Designing a nanobody against a bacterial DUF2283 protein

A glutamate on one strand of the target, a bacterial DUF2283 domain-containing protein, lay where two loops of the starting nanobody met, with an arginine reaching it from one and a tyrosine from the other. Every structure and every judgment of binding here came from computation, not experiment.

Target sequence: MRVRYDPEADALYIRFREGVIEETDEVSSGVMLDLDVDGNPVGLEILNASQKLGMPPLTVELEIPEIRKQQAL

Starting nanobody: QWQLVESGGGLVQAGGSLRLSCTASGFTVSRATTGWYRQTAGNEREWVAFIRPNGRIFYADSVKGRFTISRDNAKNTVYLQMNSLKPEDTAVYYCAAYNLRELEEFHWGQGTPVTVSS

Numbering runs sequentially along each chain, without an antibody scheme. The glutamate was target Glu45, which joined Glu22, Glu26 and Asp34 in an acidic region facing the binder's CDR2 loop. The binder's CDR3 loop ran past target Arg2, Tyr13 and Arg15, while its framework touched target Glu8, Ala9 and Leu47. A script made each candidate by swapping binder residues in the parent, the best design up to that point.

Candidate 1 combined Arg52Lys and Phe58Met. The arginine had formed salt bridges with target Asp34 and Glu45, and the phenylalanine had rested against target Thr24, Glu26 and Met32. The candidate scored far below the parent. No reliable pose emerged, suggesting that keeping the charge and the hydrophobicity was insufficient when both side chains changed shape.

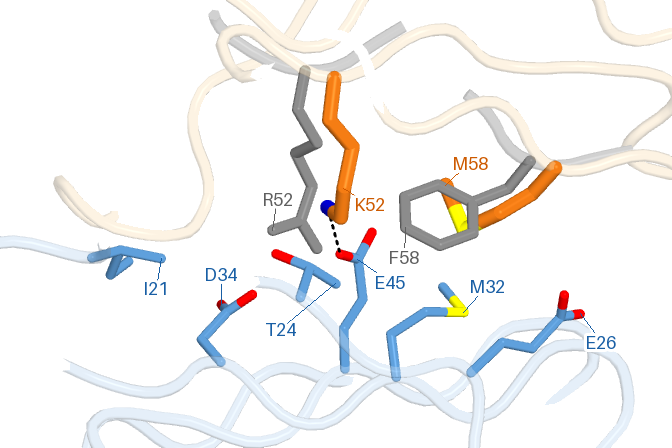
Arg52Lys and Phe58Met near target Thr24, Met32, Asp34 and Glu45, with old side chains gray, new ones orange and target residues blue. In every panel, a dashed line is a polar contact in that particular model; the text goes by what most predictions agree on, which may be fewer bonds.

Candidate 2 carried Ala32Val and Glu104Ser. The alanine, in CDR1, had made no steady contact, and the glutamate had only grazed target Arg4. The pair was predicted to boost binding, and this became the parent. Binder Ser104 made a backbone hydrogen bond to target Arg4, although binder Leu100 lost one to target Arg15. A smaller residue may have let CDR3 settle against the strand, but the valine could have helped indirectly.

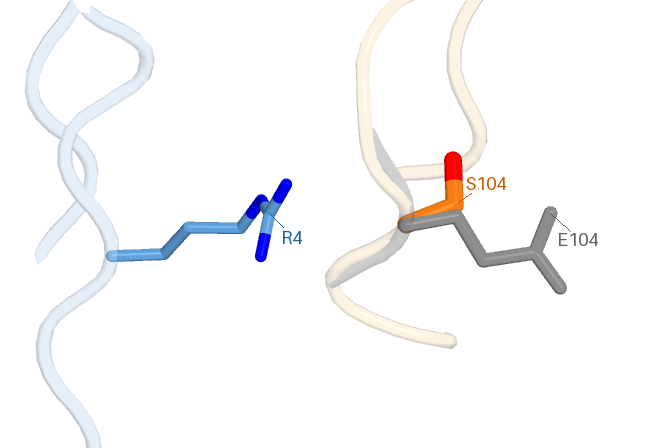
Glu104Ser beside target Arg4.

Candidate 3 introduced Arg52Leu at the salt-bridging arginine and Leu103Arg at a leucine that had lain against target Arg2, Tyr13 and Arg15. It ranked far lower than the parent. Binder Leu52 touched target Thr24 but offered the acids nothing, while binder Arg103 sat close to target Arg2. Lost attraction and added repulsion probably both counted.

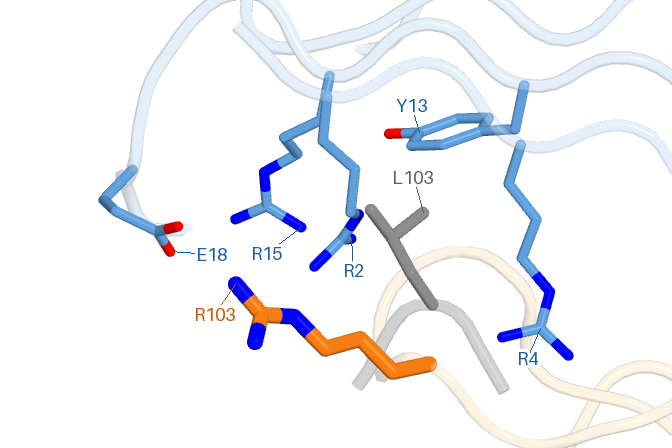
Leu103Arg among target Arg2, Arg4, Tyr13 and Arg15.

Candidate 4 made Arg101Glu and Glu102Asp. The arginine had a backbone hydrogen bond to target Arg15, and the glutamate had brushed target Arg2. The result was about level with the parent, which was kept. Binder Glu101 lost the bond, but neighboring Leu100 regained its own, perhaps compensating.

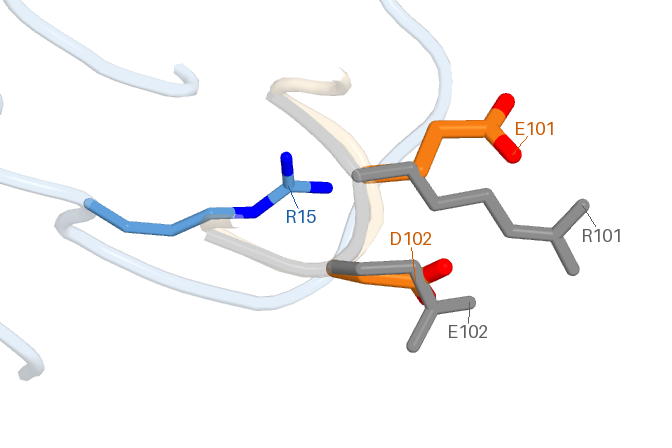
Arg101Glu and Glu102Asp with target Arg15.

In candidate 5, Arg56Ser replaced a hydrogen-bond donor to the backbone of target Thr24, and Phe58Asn replaced the ring lying over target Thr24, Glu26 and Met32. It greatly underperformed the parent in silico and could not be placed with confidence. Small polar side chains plausibly left too little of this surface covered.

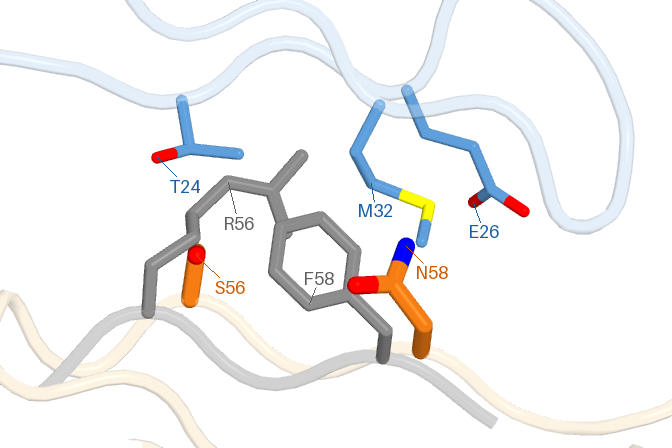
Phe58Asn and Arg56Ser near target Thr24, Glu26 and Met32.

Candidate 6 paired Arg31Glu, at a position without steady contact, with Ser104Leu, at the serine bonded to target Arg4. It scored below the parent. The leucine reached target Ala11 and Tyr13, but backbone bonds to target Arg4 and Asp6 disappeared. Accommodating its bulk may have shifted CDR3 along the strand.

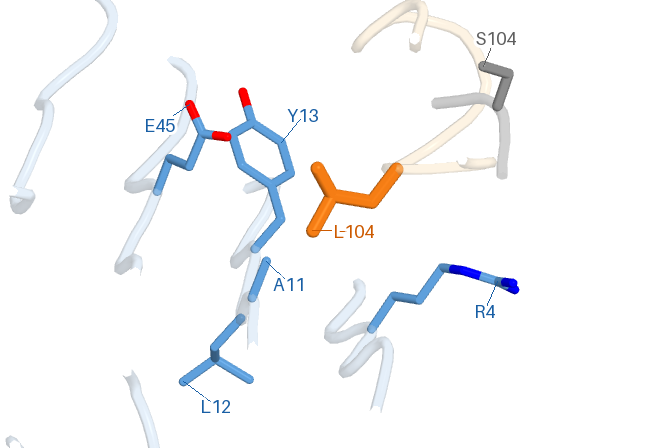
Ser104Leu near target Arg4, Ala11 and Tyr13, with the old binder laid onto the new pose.

Candidate 7 comprised Arg31Glu, Asn54Gly, Arg101Glu and Ser104Glu. Binder Arg31 had no steady partner, Asn54 had skimmed target Ile21 and Glu22, and the other two had backbone bonds to target Arg15 and Arg4. The set was predicted to diminish binding. Binder Glu101 bonded to the backbone of target Ile21 instead, and position 104 lost contact, possibly undoing the earlier gain.

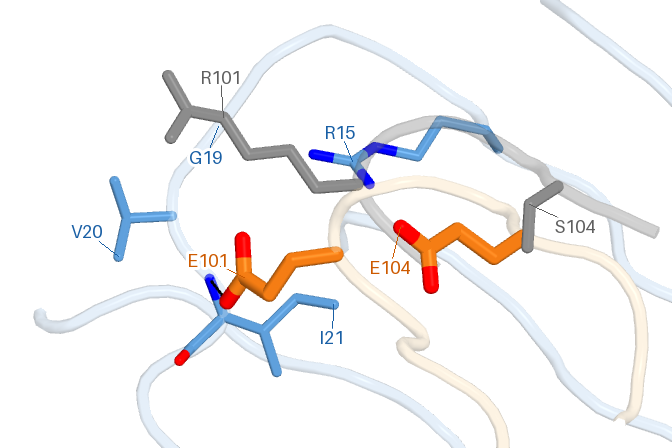
Arg101Glu and Ser104Glu with target Arg15, Val20 and Ile21.

Candidate 8 brought Arg52Tyr, Arg101Tyr, Leu103Asp and Glu105Gln. The first arginine had bridged the target's acids, the second arginine and the leucine had both met target Arg15, and the glutamate had grazed target Arg4 and Asp6. It ranked lower than the parent. Binder Tyr52 hydrogen-bonded to target Glu45, and binder Asp103 paired with target Arg2, but these gains apparently could not replace the lost salt bridges.

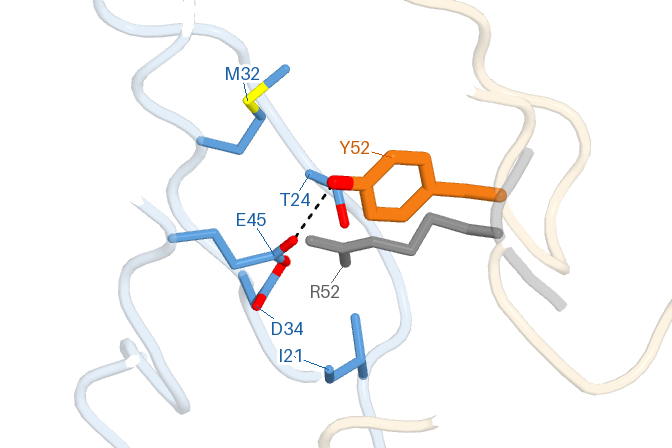
Arg52Tyr facing target Thr24, Asp34 and Glu45.

Candidate 9 contained Asn54Ser, Tyr59Pro, Ser104Leu and Phe106Ala. The first two positions had made only glancing contacts, the serine had bonded to target Arg4, and the phenylalanine had covered target Asp6, Ala9 and Ala11. It scored far below the parent, with no trustworthy pose. Removing the ring was one plausible cause, and backbone distortion by proline another.

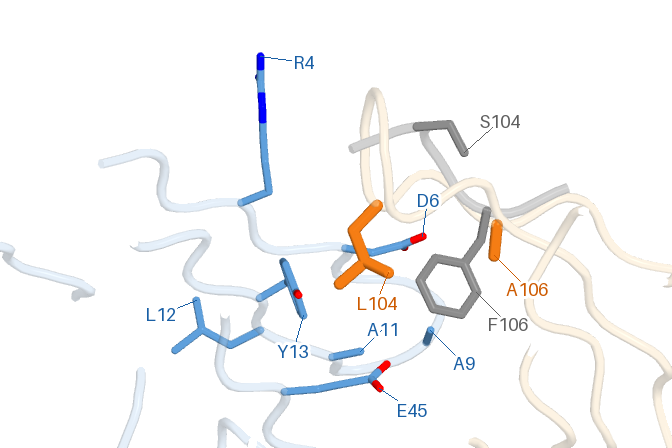
Phe106Ala and Ser104Leu near target Arg4, Asp6, Ala9 and Ala11.

Candidate 10 joined Phe58Arg, at the ring over target Met32, to Arg101Trp, at the backbone link to target Arg15. It underperformed the parent in silico. The tryptophan kept that link, and binder Arg58 formed a salt bridge with target Glu23. However, the framework lost a hydrogen bond to target Ala9 and its contact with target Gly30, hinting that the local gain disturbed the wider fit.

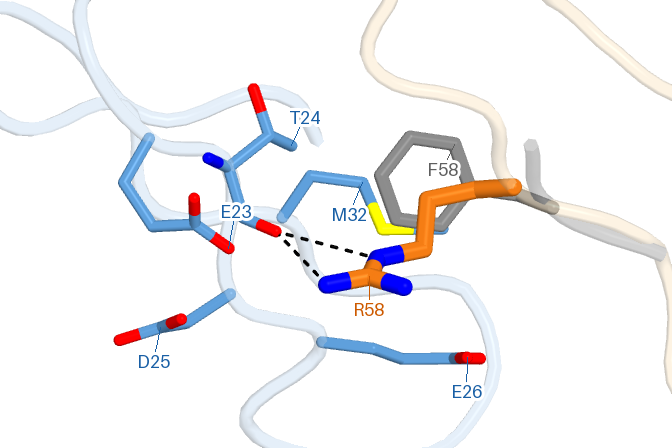
Phe58Arg beside target Glu23, Thr24 and Met32.

Candidate 11 used Val32Ala, Asn54Gly, Arg101Glu and Ser104Glu. The valine and asparagine had made little or no contact, while the arginine and serine had bonded to target Arg15 and Arg4. It ranked far lower than the parent. Both bonds went, although binder Leu100 and Glu105 picked up those partners. Reversing candidate 2 probably contributed, but the contacts did not explain so large a drop.

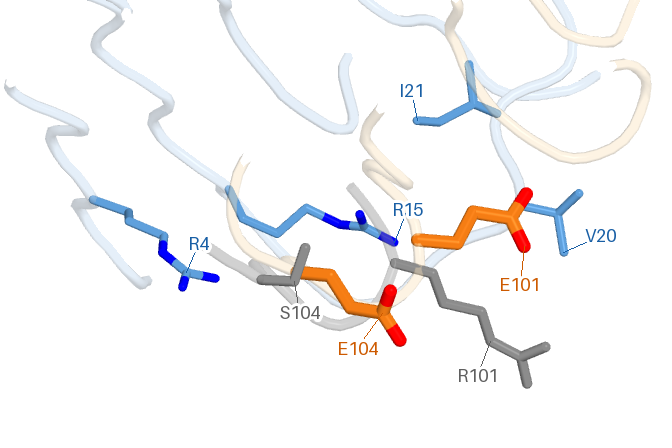
Arg101Glu and Ser104Glu with target Arg4, Arg15 and Ile21.

Candidate 12 made Phe58Thr and Leu103Gln, at hydrophobic residues whose partners had included target Met32 and Tyr13, respectively. These swaps were predicted to diminish binding sharply. No dependable pose was found, perhaps because two separate nonpolar contacts were weakened at once.

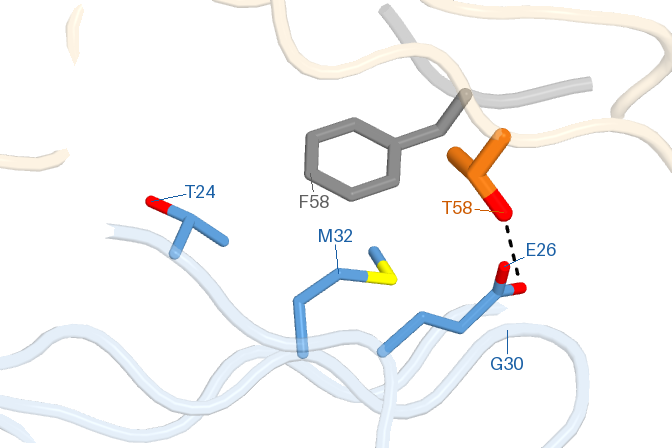
Phe58Thr near target Thr24, Glu26 and Met32.

Candidate 13 applied Arg101Asn and Glu102Asp where the parent had bonded to target Arg15 and brushed target Arg2. It scored about the same and was not carried forward. The asparagine touched target Val20 and bonded to the backbone of target Ile21, while binder Leu100 took up target Arg15. This part of CDR3 seemed able to trade partners.

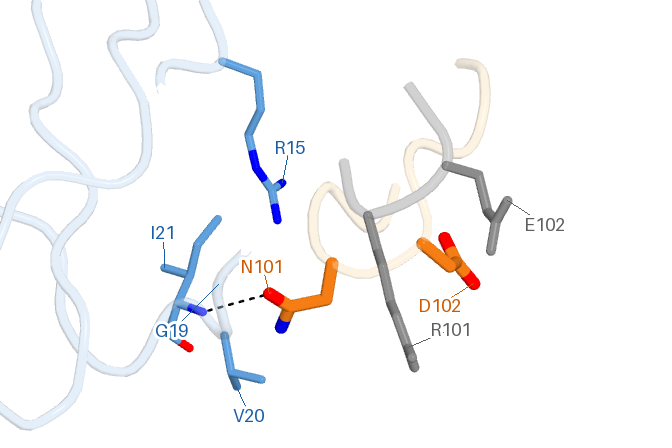
Arg101Asn and Glu102Asp near target Arg15, Val20 and Ile21.

Candidate 14 carried Asn54Arg and Glu105Gln. The asparagine had lightly touched target Ile21 and Glu22, and the glutamate target Arg4 and Asp6. It outperformed the parent in silico and replaced it. Binder Arg54 lay against target Glu22 and formed a salt bridge, while the glutamine stayed peripheral. Reaching another acid was the likelier explanation, though neither swap was tested alone.

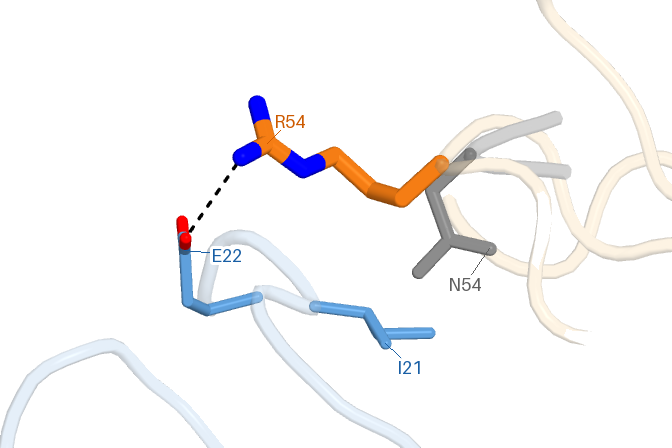
Asn54Arg beside target Ile21 and Glu22.

Candidate 15 combined Arg56His, Phe58Lys, Tyr59Lys and Phe106Gln. The three CDR2 residues had lain along target Thr24 and Glu26, and binder Phe106 over target Asp6, Ala9 and Ala11. It scored far below the new parent and yielded no convincing pose. Losing both phenylalanines likely stripped packing from both loops.

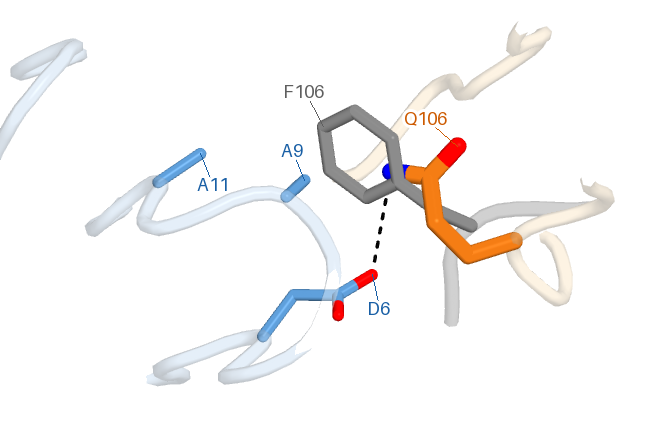
Phe106Gln near target Asp6, Ala9 and Ala11.

Candidate 16 held Phe50Tyr, Tyr59Ile, Tyr98Phe and Ser104Ala. Binder Phe50 had leaned on target Leu47, and binder Tyr98 had hydrogen-bonded to target Glu45. The other two made only faint contacts in this parent. The candidate ranked far lower. Binder Tyr50 now bonded to target Glu45, binder Phe98 hardly reached it, and the framework bond to target Ala9 vanished. Relocating the hydroxyl may have altered how the nanobody sat.

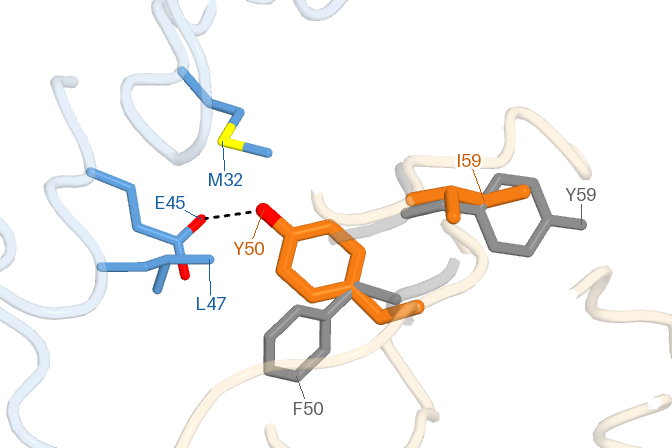
Phe50Tyr and Tyr59Ile with target Met32, Glu45 and Leu47.

Candidate 17 introduced Arg52Phe, Phe58Tyr, Tyr59Lys and Ser104Ile. These replaced the partner of target Asp34 and Glu45, the ring over target Met32, and two marginal residues. It underperformed the parent by a wide margin in silico. Binder Tyr58 kept much of the packing, but the salt bridges from positions 52 and 54 were gone, which probably explained much of the decline.

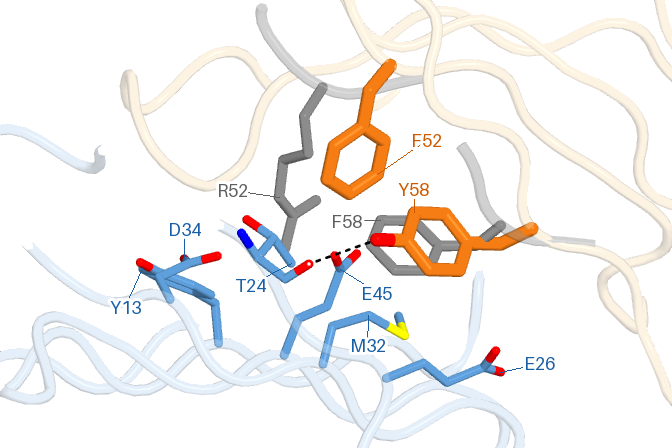
Phe58Tyr and Arg52Phe near target Thr24, Met32, Asp34 and Glu45.

Candidate 18 made Thr33Asn, Tyr98Arg, Asn99Asp and Arg101Glu. Binder Thr33 and Asn99 had lacked steady contacts, the tyrosine had bonded to target Glu45, and the arginine to target Arg15. It scored above the parent and succeeded it. Binder Arg98 formed a salt bridge with target Glu45, while binder Glu101 kept the backbone bond and added contacts with target Val20 and Ile21. The new charge pair was a plausible cause, since earlier candidates containing Arg101Glu had brought no gain, but no swap was isolated.

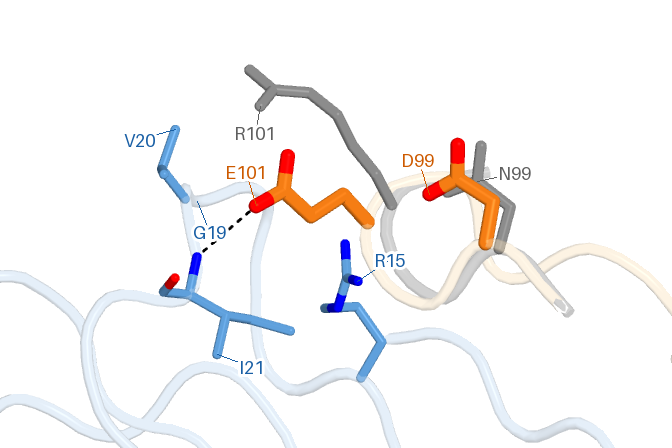
Arg101Glu and Asn99Asp near target Arg15, Val20 and Ile21.

Candidate 19 paired Arg56Tyr with Glu102Asp. The arginine had bonded to the backbone of target Thr24, and the glutamate now had a backbone bond to target Arg2. It ranked about even with the parent, which stayed. The tyrosine rested on target Glu23 and Thr24, perhaps offsetting the lost hydrogen bond, and the aspartate preserved the backbone link.

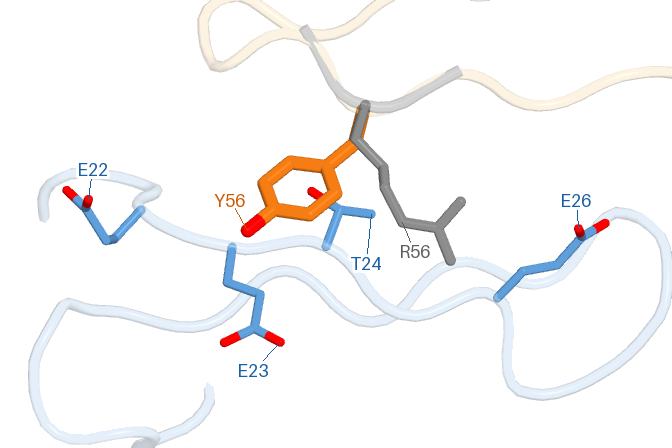
Arg56Tyr beside target Glu23 and Thr24.

The best design was candidate 18, which ranked far higher than the start and had a confidently predicted interface. It carried Ala32Val, Thr33Asn, Asn54Arg, Tyr98Arg, Asn99Asp, Arg101Glu, Glu104Ser and Glu105Gln.

Final nanobody: QWQLVESGGGLVQAGGSLRLSCTASGFTVSRVNTGWYRQTAGNEREWVAFIRPRGRIFYADSVKGRFTISRDNAKNTVYLQMNSLKPEDTAVYYCAARDLEELSQFHWGQGTPVTVSS

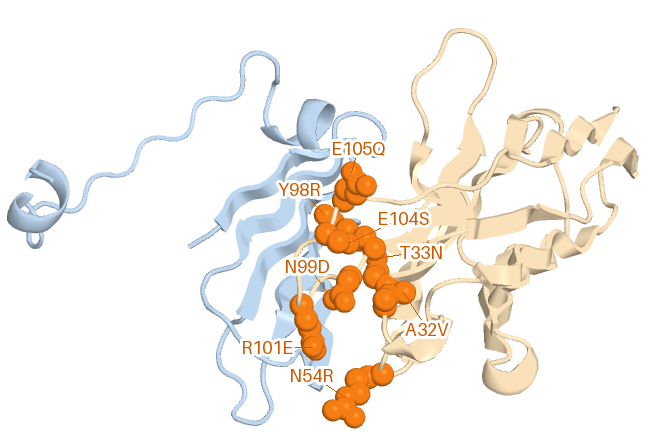
The whole final complex, with the target pale blue, the binder pale orange and side chains that differ from the start as orange spheres.

Because swaps always came in groups, the preferences at single positions remained inferences. The predictions favored arginines facing the target's acids: binder Arg52 for target Asp34 and Glu45, binder Arg54 for target Glu22, and binder Arg98 for target Glu45. They also favored hydrophobic packing, with binder Phe58 over target Met32, binder Leu103 against target Tyr13, and binder Phe106 over target Ala9 and Ala11. The framework aromatics Tyr37, Trp47 and Trp108 supported the interface but were never varied. Binder positions 101 and 102, which often worked through backbone bonds, accepted alternative polar side chains, and position 56 accepted tyrosine.

The predictions disfavored every candidate that replaced binder Arg52, Phe58, Leu103 or Phe106, even conservatively. They also argued against positive charge beside target Arg2, and preferred serine to bulky or acidic residues at binder position 104. Overall, they favored pairing more of the target's acids while preserving the existing packing and the backbone bonds along CDR3.